A minibinder for an archaeal winged helix-turn-helix domain, worked mutation by mutation

The target is an ArnR1-like winged helix-turn-helix domain-containing protein from a Nitrososphaeraceae archaeon; domains of this family typically bind DNA.

Target sequence: MEVPGKHVKIIRHRGPHRENYEIVNDILQFVASKYNCNRAEVTFAASLTYGQQKRYMGFLTHMGLILISSESDYFKGYEISQLGRKYLQVFAEIEDDLRPAG

The site is mostly helical. Its greasy part includes the target's Y21, V24, F59, M63, L83, Y87, V90 and I94. Around it lie charges: K86 and R55 are positive, while E19, E93, E95 and D97 are negative. The binder has 92 residues and meets this surface with its helices 2 and 3.

Starting binder sequence: DDDDDDDDEEDVFELLELILEFLKKNPGVLGDLSGELGEFVEELLKAAKKLGDDDDDDSEETRREYNEMLKEMAKFFLKLIKKYIEAKKKER

Folding the sequences together gives this model.
Amino acid sequence: MEVPGKHVKIIRHRGPHRENYEIVNDILQFVASKYNCNRAEVTFAASLTYGQQKRYMGFLTHMGLILISSESDYFKGYEISQLGRKYLQVFAEIEDDLRPAG
Amino acid sequence: DDDDDDDDEEDVFELLELILEFLKKNPGVLGDLSGELGEFVEELLKAAKKLGDDDDDDSEETRREYNEMLKEMAKFFLKLIKKYIEAKKKER
């Protein structure tokens, strides 16, 4: 038996790997919940790696799912767009339909 | 040959168009969600066309990366639609 602890530096138990659509949903939920949030806040709230933060924030901005609400040399704040709210609505409806009602 | 993955970008448009055509052929297949998903996919298609259209010289690598992310999102929606429809068929 090998001890795999060195390979995994995570001490806490987390669920399985998130799919891309789940990462997008986590980001958008946070951005919708807090006006003018910054990348660090999103990274923490959505549990993003540095690479994920750069890719997803850039992608979502370019596709118009999030908007830059304020920007300076030292700060970039985000807000959710109408298209981003539509994504959240579609995602919630699909997720609800796929879960058994109990 | 298969090592060079340079031409994946046209798949994004095909995937988005497939989703729209399917929803058009099957109106109300997802109930009210059909309209919401259709509107969302139409906006994604517009955004994808703008991405491929312009002008930003330094973002060729970025543009390819965004197309890959958009393609994965489209494949996800297509899979969800198929699963939803299969579940409804089994209810009968």

On helix 2, the binder's L33, L37 and F40 cover target side chains from V90 to L83, while E36 and E39 form salt bridges with K86. On helix 3, Y66, M69, L70, M73, F76 and F77 cover the stretch from F59 to F91. None of these binders has been made or tested: the structures are computed, and so is every effect on binding. Each round starts from the best design so far, called the parent.

What happens when the parent takes F40L on helix 2 and M73K on helix 3? Predicted binding is greatly reduced, and the parent stays. F40 lies against the target's L65, L83, K86 and Y87, and M73 against V24, F59 and Y87. The model gives no dependable placement for the pair of mutations. A likely problem is K73, which brings a charge to a greasy pocket.

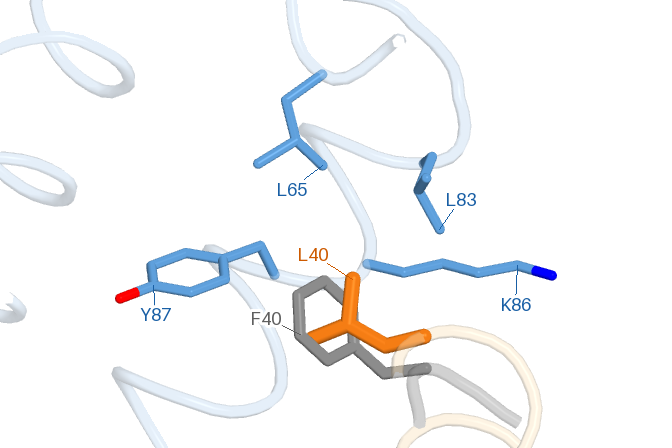
F40L beside the target's L65, L83, K86 and Y87, with the old side chain gray, the new one orange and the target's residues blue. Here and below, any dashes link polar atoms that lie close in one sampled model; the text counts only contacts that most of the models share.

Can helix 2 take E39A and F40W while helix 3 takes F77G? The combination is predicted to be strongly deleterious, so the parent is unchanged. E39 pairs with the target's K86, F40 covers L65 through Y87, and F77 touches Y87. A39 cannot keep the salt bridge and G77 has no side chain to offer, which probably hurts, but the new interface is not reliably modelled and the shares cannot be separated.

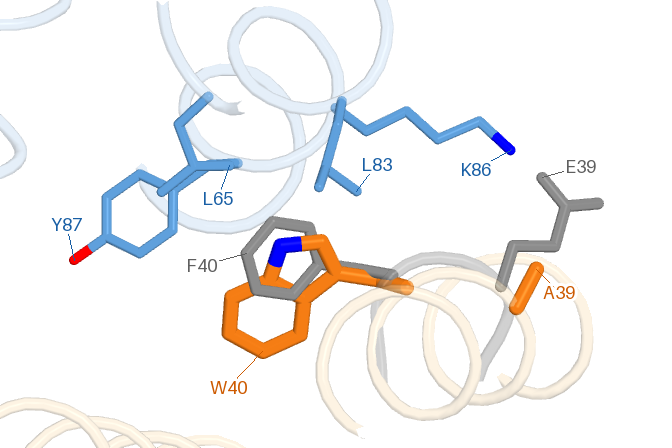
F40W and E39A near the target's L65, L83, K86 and Y87.

What do L37F on helix 2 and L80H on helix 3 do? Predicted binding is unchanged, and the parent is kept. F37 still rests on the target's V90, as L37 did. H80 keeps I94 and adds L98, but E36 loses its salt bridge with K86 and Y66 its hydrogen bond to the backbone of G58. These gains and losses may roughly cancel.

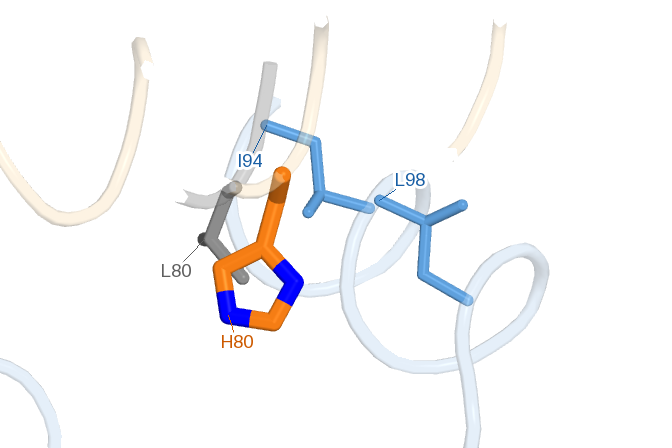
L80H beside the target's I94 and L98.

Does M73K fare differently when its companion is E39P? The predicted effect is again strongly negative, and neither mutation is carried forward. E39 gives up its salt bridge with the target's K86, and M73 its greasy contacts with V24, F59 and Y87. Proline also tends to break a helix, so either change could be responsible; no trustworthy pose shows which.

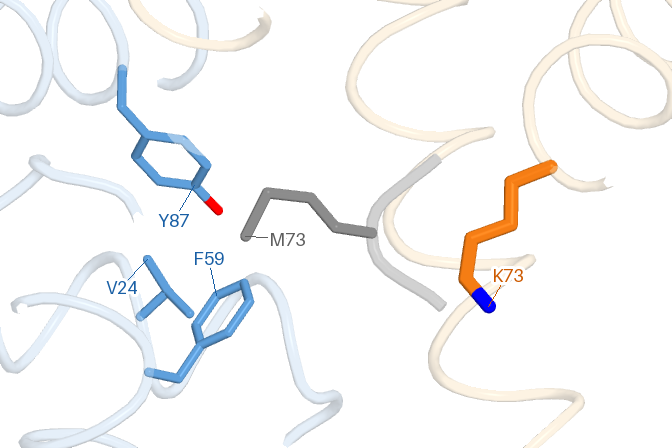
M73K, laid onto the earlier design's pose, near the target's V24, F59 and Y87.

Can a polar side chain replace the phenylalanine on helix 2, as F40Q, alongside L70M on helix 3? Together they are predicted to be very harmful, and the parent remains. F40 sits over the target's L65, L83, K86 and Y87; L70 sits on F59 and M63. Glutamine is a poor match for the greasy part of that surface, a plausible cause, though L70M is not tested alone and the new contacts are uncertain.

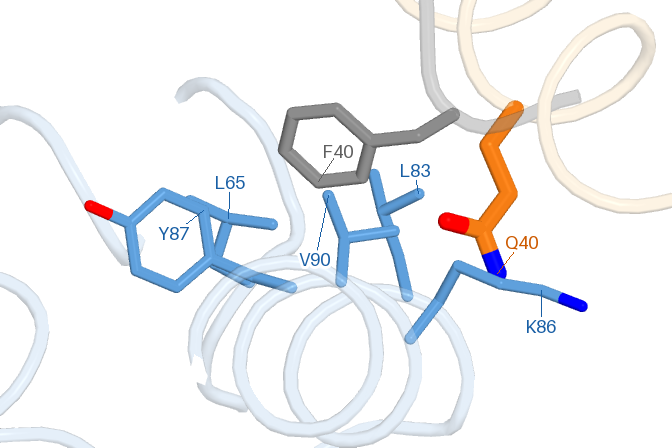
F40Q, laid onto the earlier design's pose, near the target's L65, L83, K86, Y87 and V90.

What if L37W, F76V and L80F change the size of three greasy side chains at once? Predicted binding is reduced, and the parent stays. The binder shifts on the target. W37 keeps V90, V76 trades F91 for I94, and F80 leaves I94 for V90 and E93. E39 also loses its salt bridge with K86. The new sizes probably fit the old arrangement poorly, but no single mutation can be blamed.

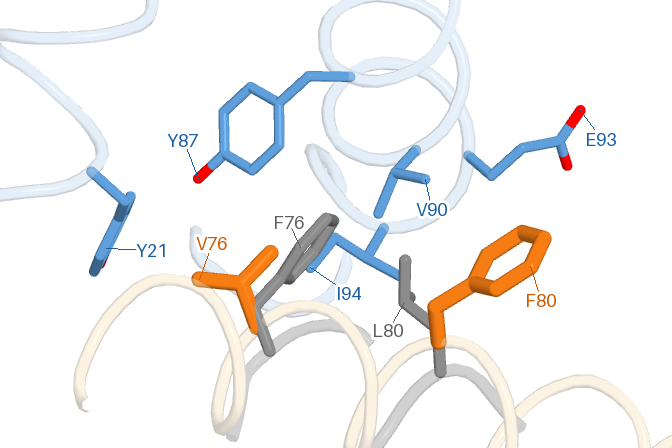
F76V and L80F in the new pose, with the old binder laid onto it, near the target's Y21, Y87, V90, E93 and I94.

Do two tyrosines on helix 2, E43Y and L51Y, add useful aromatic surface? The pair is predicted to be deleterious, and it is not kept. Y43 still touches the target's L83, but Y51 keeps only H62 where L51 also reached M63. On helix 3, F77 loses Y87. The lost greasy contact may explain part of the drop.

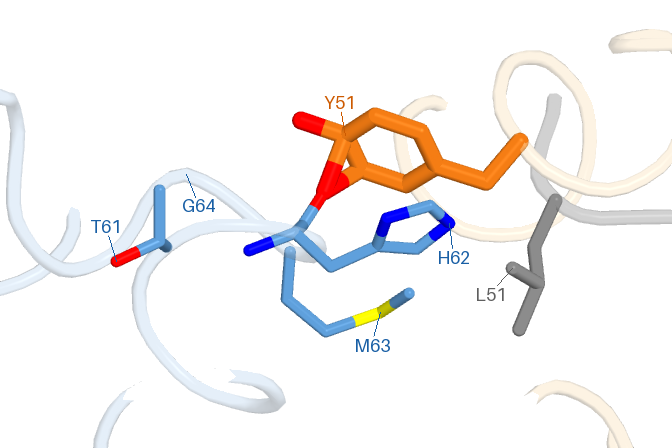
L51Y near the target's T61, H62, M63 and G64.

How does the interface respond to E39A together with L70E? Predicted binding falls sharply, and the parent is retained. E39 is the partner of the target's K86, while L70 on helix 3 rests on F59 and M63. Glutamate puts a charge against those two greasy residues, a likely penalty, though the loss at E39 comes with it and the resulting pose is unclear.

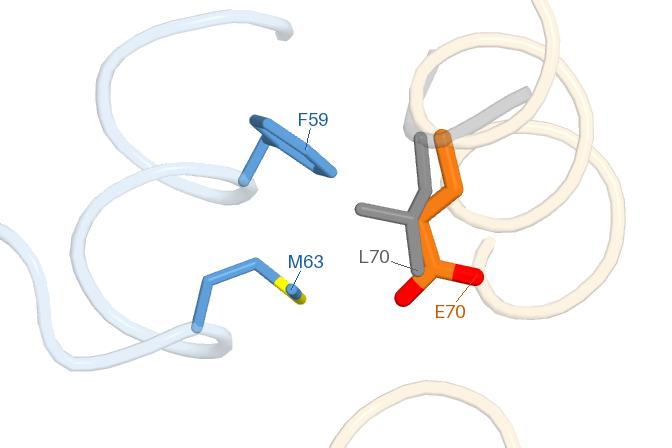
L70E beside the target's F59 and M63.

What does F40L do when it comes with K79R on helix 3? This time predicted binding is improved, and both mutations enter the parent. L40 keeps the target's L83 and Y87 but drops L65 and K86. R79 comes only loosely near E19 and Y21, where K79 had no steady contact. Arginine's positive charge may suit the acidic E19, but the contacts are too slight to explain the gain, and Y66 even loses its hydrogen bond to G58.

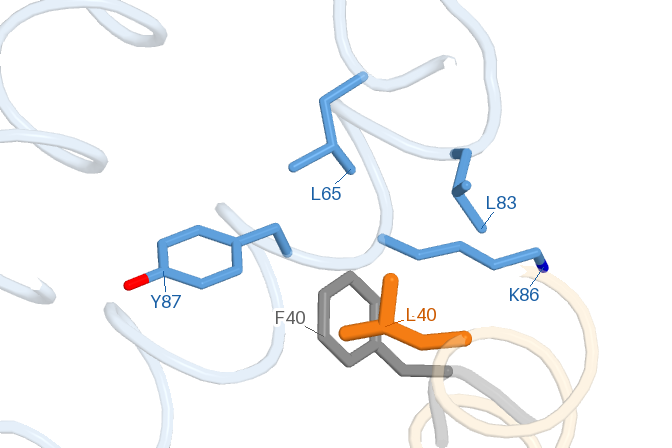
F40L near the target's L65, L83, K86 and Y87.

Does the new parent benefit from L33M on helix 2 and F76Y on helix 3? The two are predicted to be neutral, so they are left out. M33 keeps the target's V90, E93 and I94 and adds Q89. Y76 keeps Y21 and F91 and gains a hydrogen bond to E95. Both replacements preserve the greasy contacts, which fits the lack of harm; why the extra contacts bring no gain is not evident.

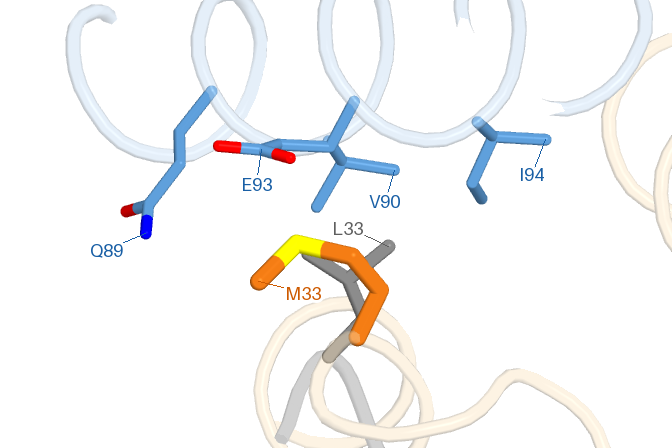
L33M near the target's Q89, V90, E93 and I94.

Now that position 40 is leucine, can it become glutamate, as L40E, with L44P one turn along? The predicted effect is strongly negative, and the parent holds. L40 covers the target's L83 and Y87, and L44 covers M63. A charge replaces one greasy contact and a proline interrupts the helix at the other, so both are suspects; the model settles on no clear interface.

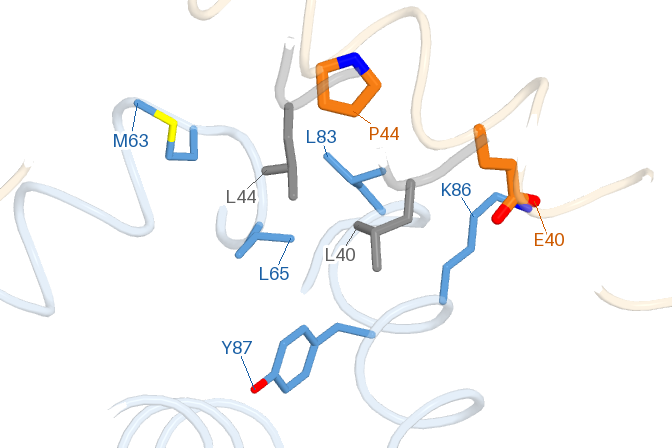
L40E and L44P, laid onto the earlier design's pose, near the target's M63, L65, L83, K86 and Y87.

What follows from reversing a charge with E43K and shortening a side chain with E65S? Predicted binding is unchanged, and the parent is not replaced. K43 still lies on the target's L83, perhaps through the greasy part of its chain. S65 on helix 3 exchanges contact with R55 for a hydrogen bond to it, so both positions keep their neighbors.

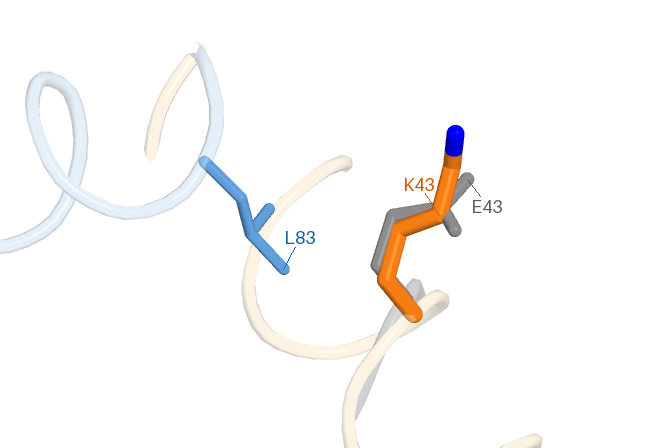
E43K beside the target's L83.

What do M69I, L80K and A87H do together on helix 3? They are predicted to be beneficial, and all three join the parent. I69 keeps the target's R55, Y56 and F59 and adds N20. K80 keeps I94, gives up L98 and forms a salt bridge with D97, an opposite charge that may help. H87, like A87, has no steady contact. L40, F76 and F77 also gain greasy contacts, so the credit is shared.

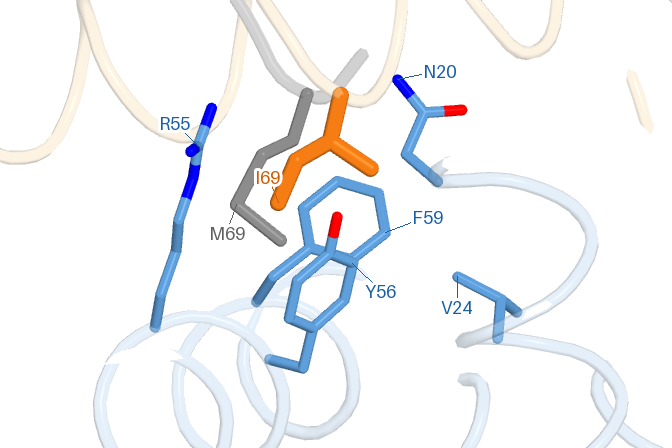
M69I near the target's N20, V24, R55, Y56 and F59.

Can two of the binder's acids be spared, through E36R on helix 2 and E72S on helix 3? Predicted binding is improved, and both mutations are carried forward. E36 pairs with the target's K86; R36 pairs with E93 instead. E72 sits near E19, a like charge, whereas S72 keeps N20 and hydrogen-bonds to the backbone of Y21. Better charge matching is a reasonable explanation, though the two are not tested apart.

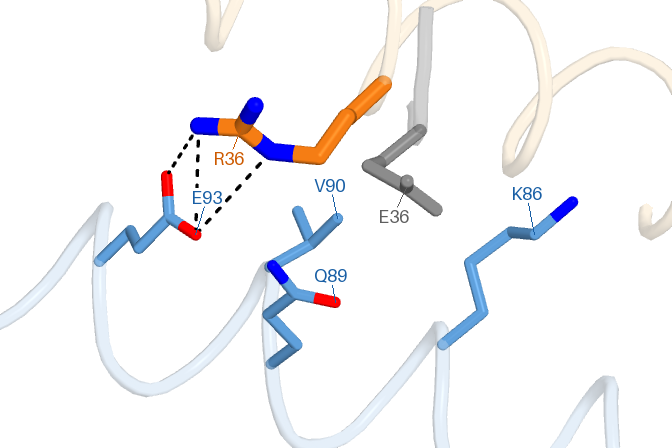
E36R near the target's K86, Q89, V90 and E93.

How does the parent take L37F, E39Q and Y66Q? The trio is predicted to be harmful, and the parent stays. F37 gains firmer contact with the target's V90 and I94. Q39 keeps only a hydrogen bond to K86 in place of a salt bridge, although E43 now pairs with that lysine. Q66 loses G58 and keeps F59; losing the aromatic ring there may contribute.

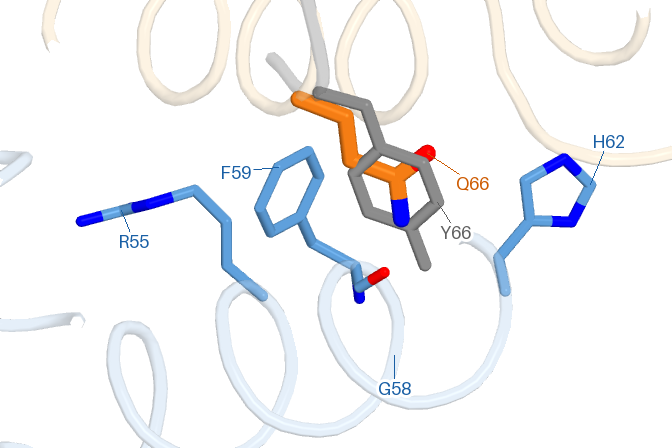
Y66Q near the target's R55, G58, F59 and H62.

What if position 66 stays aromatic, as Y66W, while E39N removes the charge at 39? Predicted binding is unchanged, and the parent is kept. W66 holds the target's G58 and F59, adds H62, and hydrogen-bonds to the backbone of R55. N39 hydrogen-bonds to K86, and E43 supplies a salt bridge there. The retained contacts probably offset the lost charge.

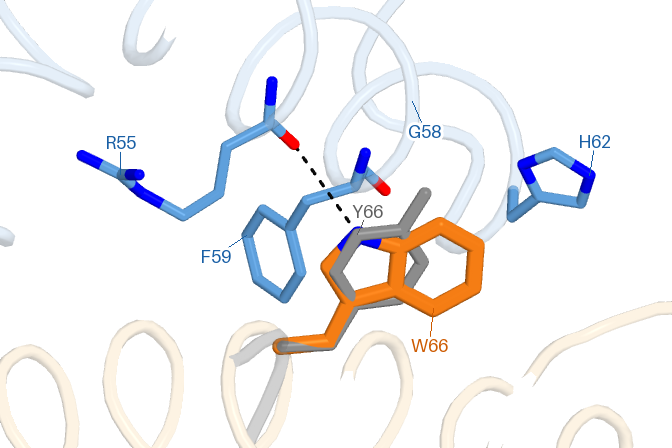
Y66W near the target's R55, G58, F59 and H62.

Can L44E on helix 2 and E68Q on helix 3 be tolerated? The answer is a plain loss in predicted binding, and neither is adopted. L44 rests on the target's M63; E44 leaves it and turns to Y87, with a hydrogen bond. Q68, like E68, only grazes N20. Trading a greasy contact for a polar one is the likelier cost, since position 68 hardly changes.

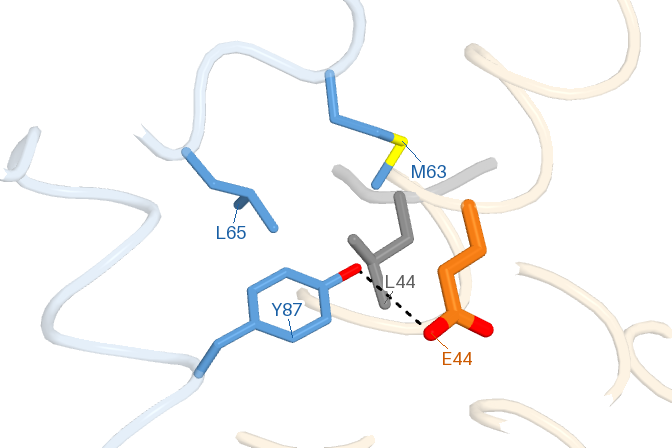
L44E near the target's M63, L65 and Y87.

With acidic E93 close by, does L33K help, paired with E43Y? Predicted binding is greatly reduced, and the parent remains. L33 touches the target's V90 and E93, but K33 finds no steady contact. Y43 stays on L83. Losing the greasy anchor is the probable cause, even though R36 and Y66 gain hydrogen bonds.

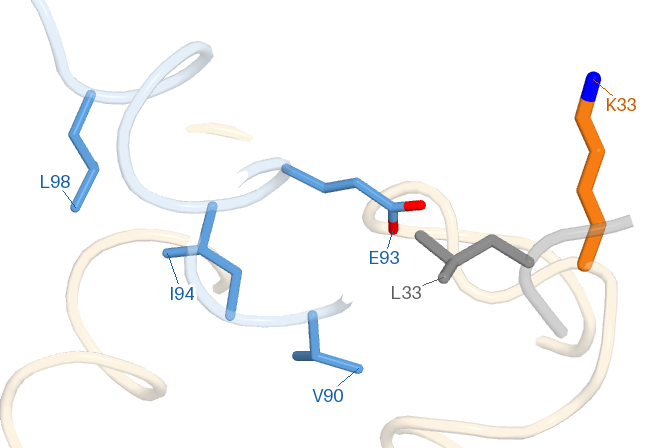
L33K near the target's V90, E93, I94 and L98.

Finally, what do D57N in the loop and E68P on helix 3 change? They are predicted to be harmless but no better than neutral, so the parent stands. N57, like D57, has no steady target contact. P68's backbone hydrogen-bonds to the target's N20, which E68 only grazed. Both positions contribute little beforehand, which fits the small effect.

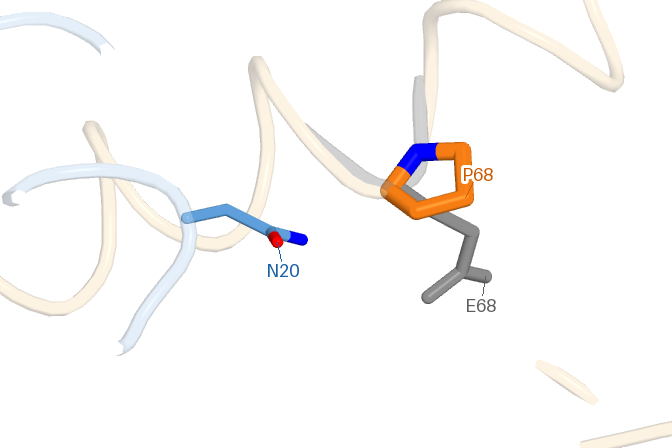
E68P beside the target's N20.

The best design is therefore the parent that gained E36R and E72S, which also carries F40L, K79R, M69I, L80K and A87H. Its predicted binding is far better than that of the start.

Final binder sequence: DDDDDDDDEEDVFELLELILEFLKKNPGVLGDLSGRLGELVEELLKAAKKLGDDDDDDSEETRREYNEILKSMAKFFLRKIKKYIEHKKKER

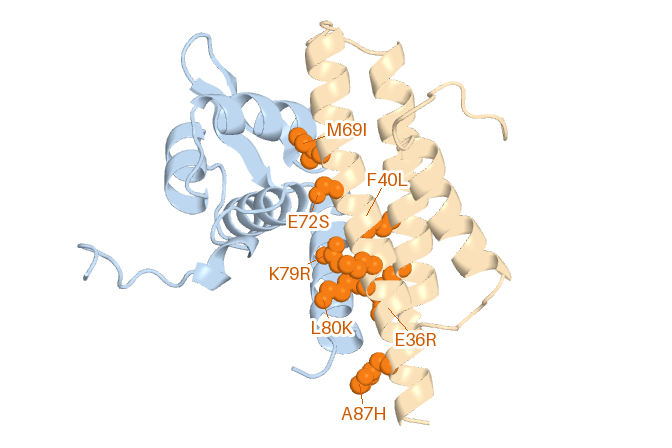
The whole final complex, with the target pale blue, the binder pale orange and the side chains that differ from the start shown as orange spheres.

What does this target want from a binder? The predictions favor a greasy core on two helices. On helix 2, L33 serves V90, L40 serves L83 and Y87, and L44 serves M63; methionine is tolerated at 33, but charge at any of the three accompanies a loss. On helix 3, I69, L70, M73, F76 and F77 cover the greasy surface from F59 to I94. Lysine at 73 and glutamate at 70 appear only in failed combinations, so they are best avoided, though neither is tested alone. Position 66 seems to want an aromatic side chain: tryptophan is tolerated, while glutamine comes with a loss.

Around that core, the predictions favor charges opposite to the target's. R36 pairs with E93 and E39 with K86, and asparagine at 39 is tolerated when E43 can take over the lysine. K80 sits near D97, although their salt bridge is absent from the final model. Near E19, a small polar residue such as S72 looks preferable to another acid. Proline within helix 2 is a risk, and larger aromatics are no sure gain: tryptophan at 37, phenylalanine at 80 and tyrosine at 51 all appear in weaker combinations. Because most mutations were tried in company, these are preferences to test, not settled rules.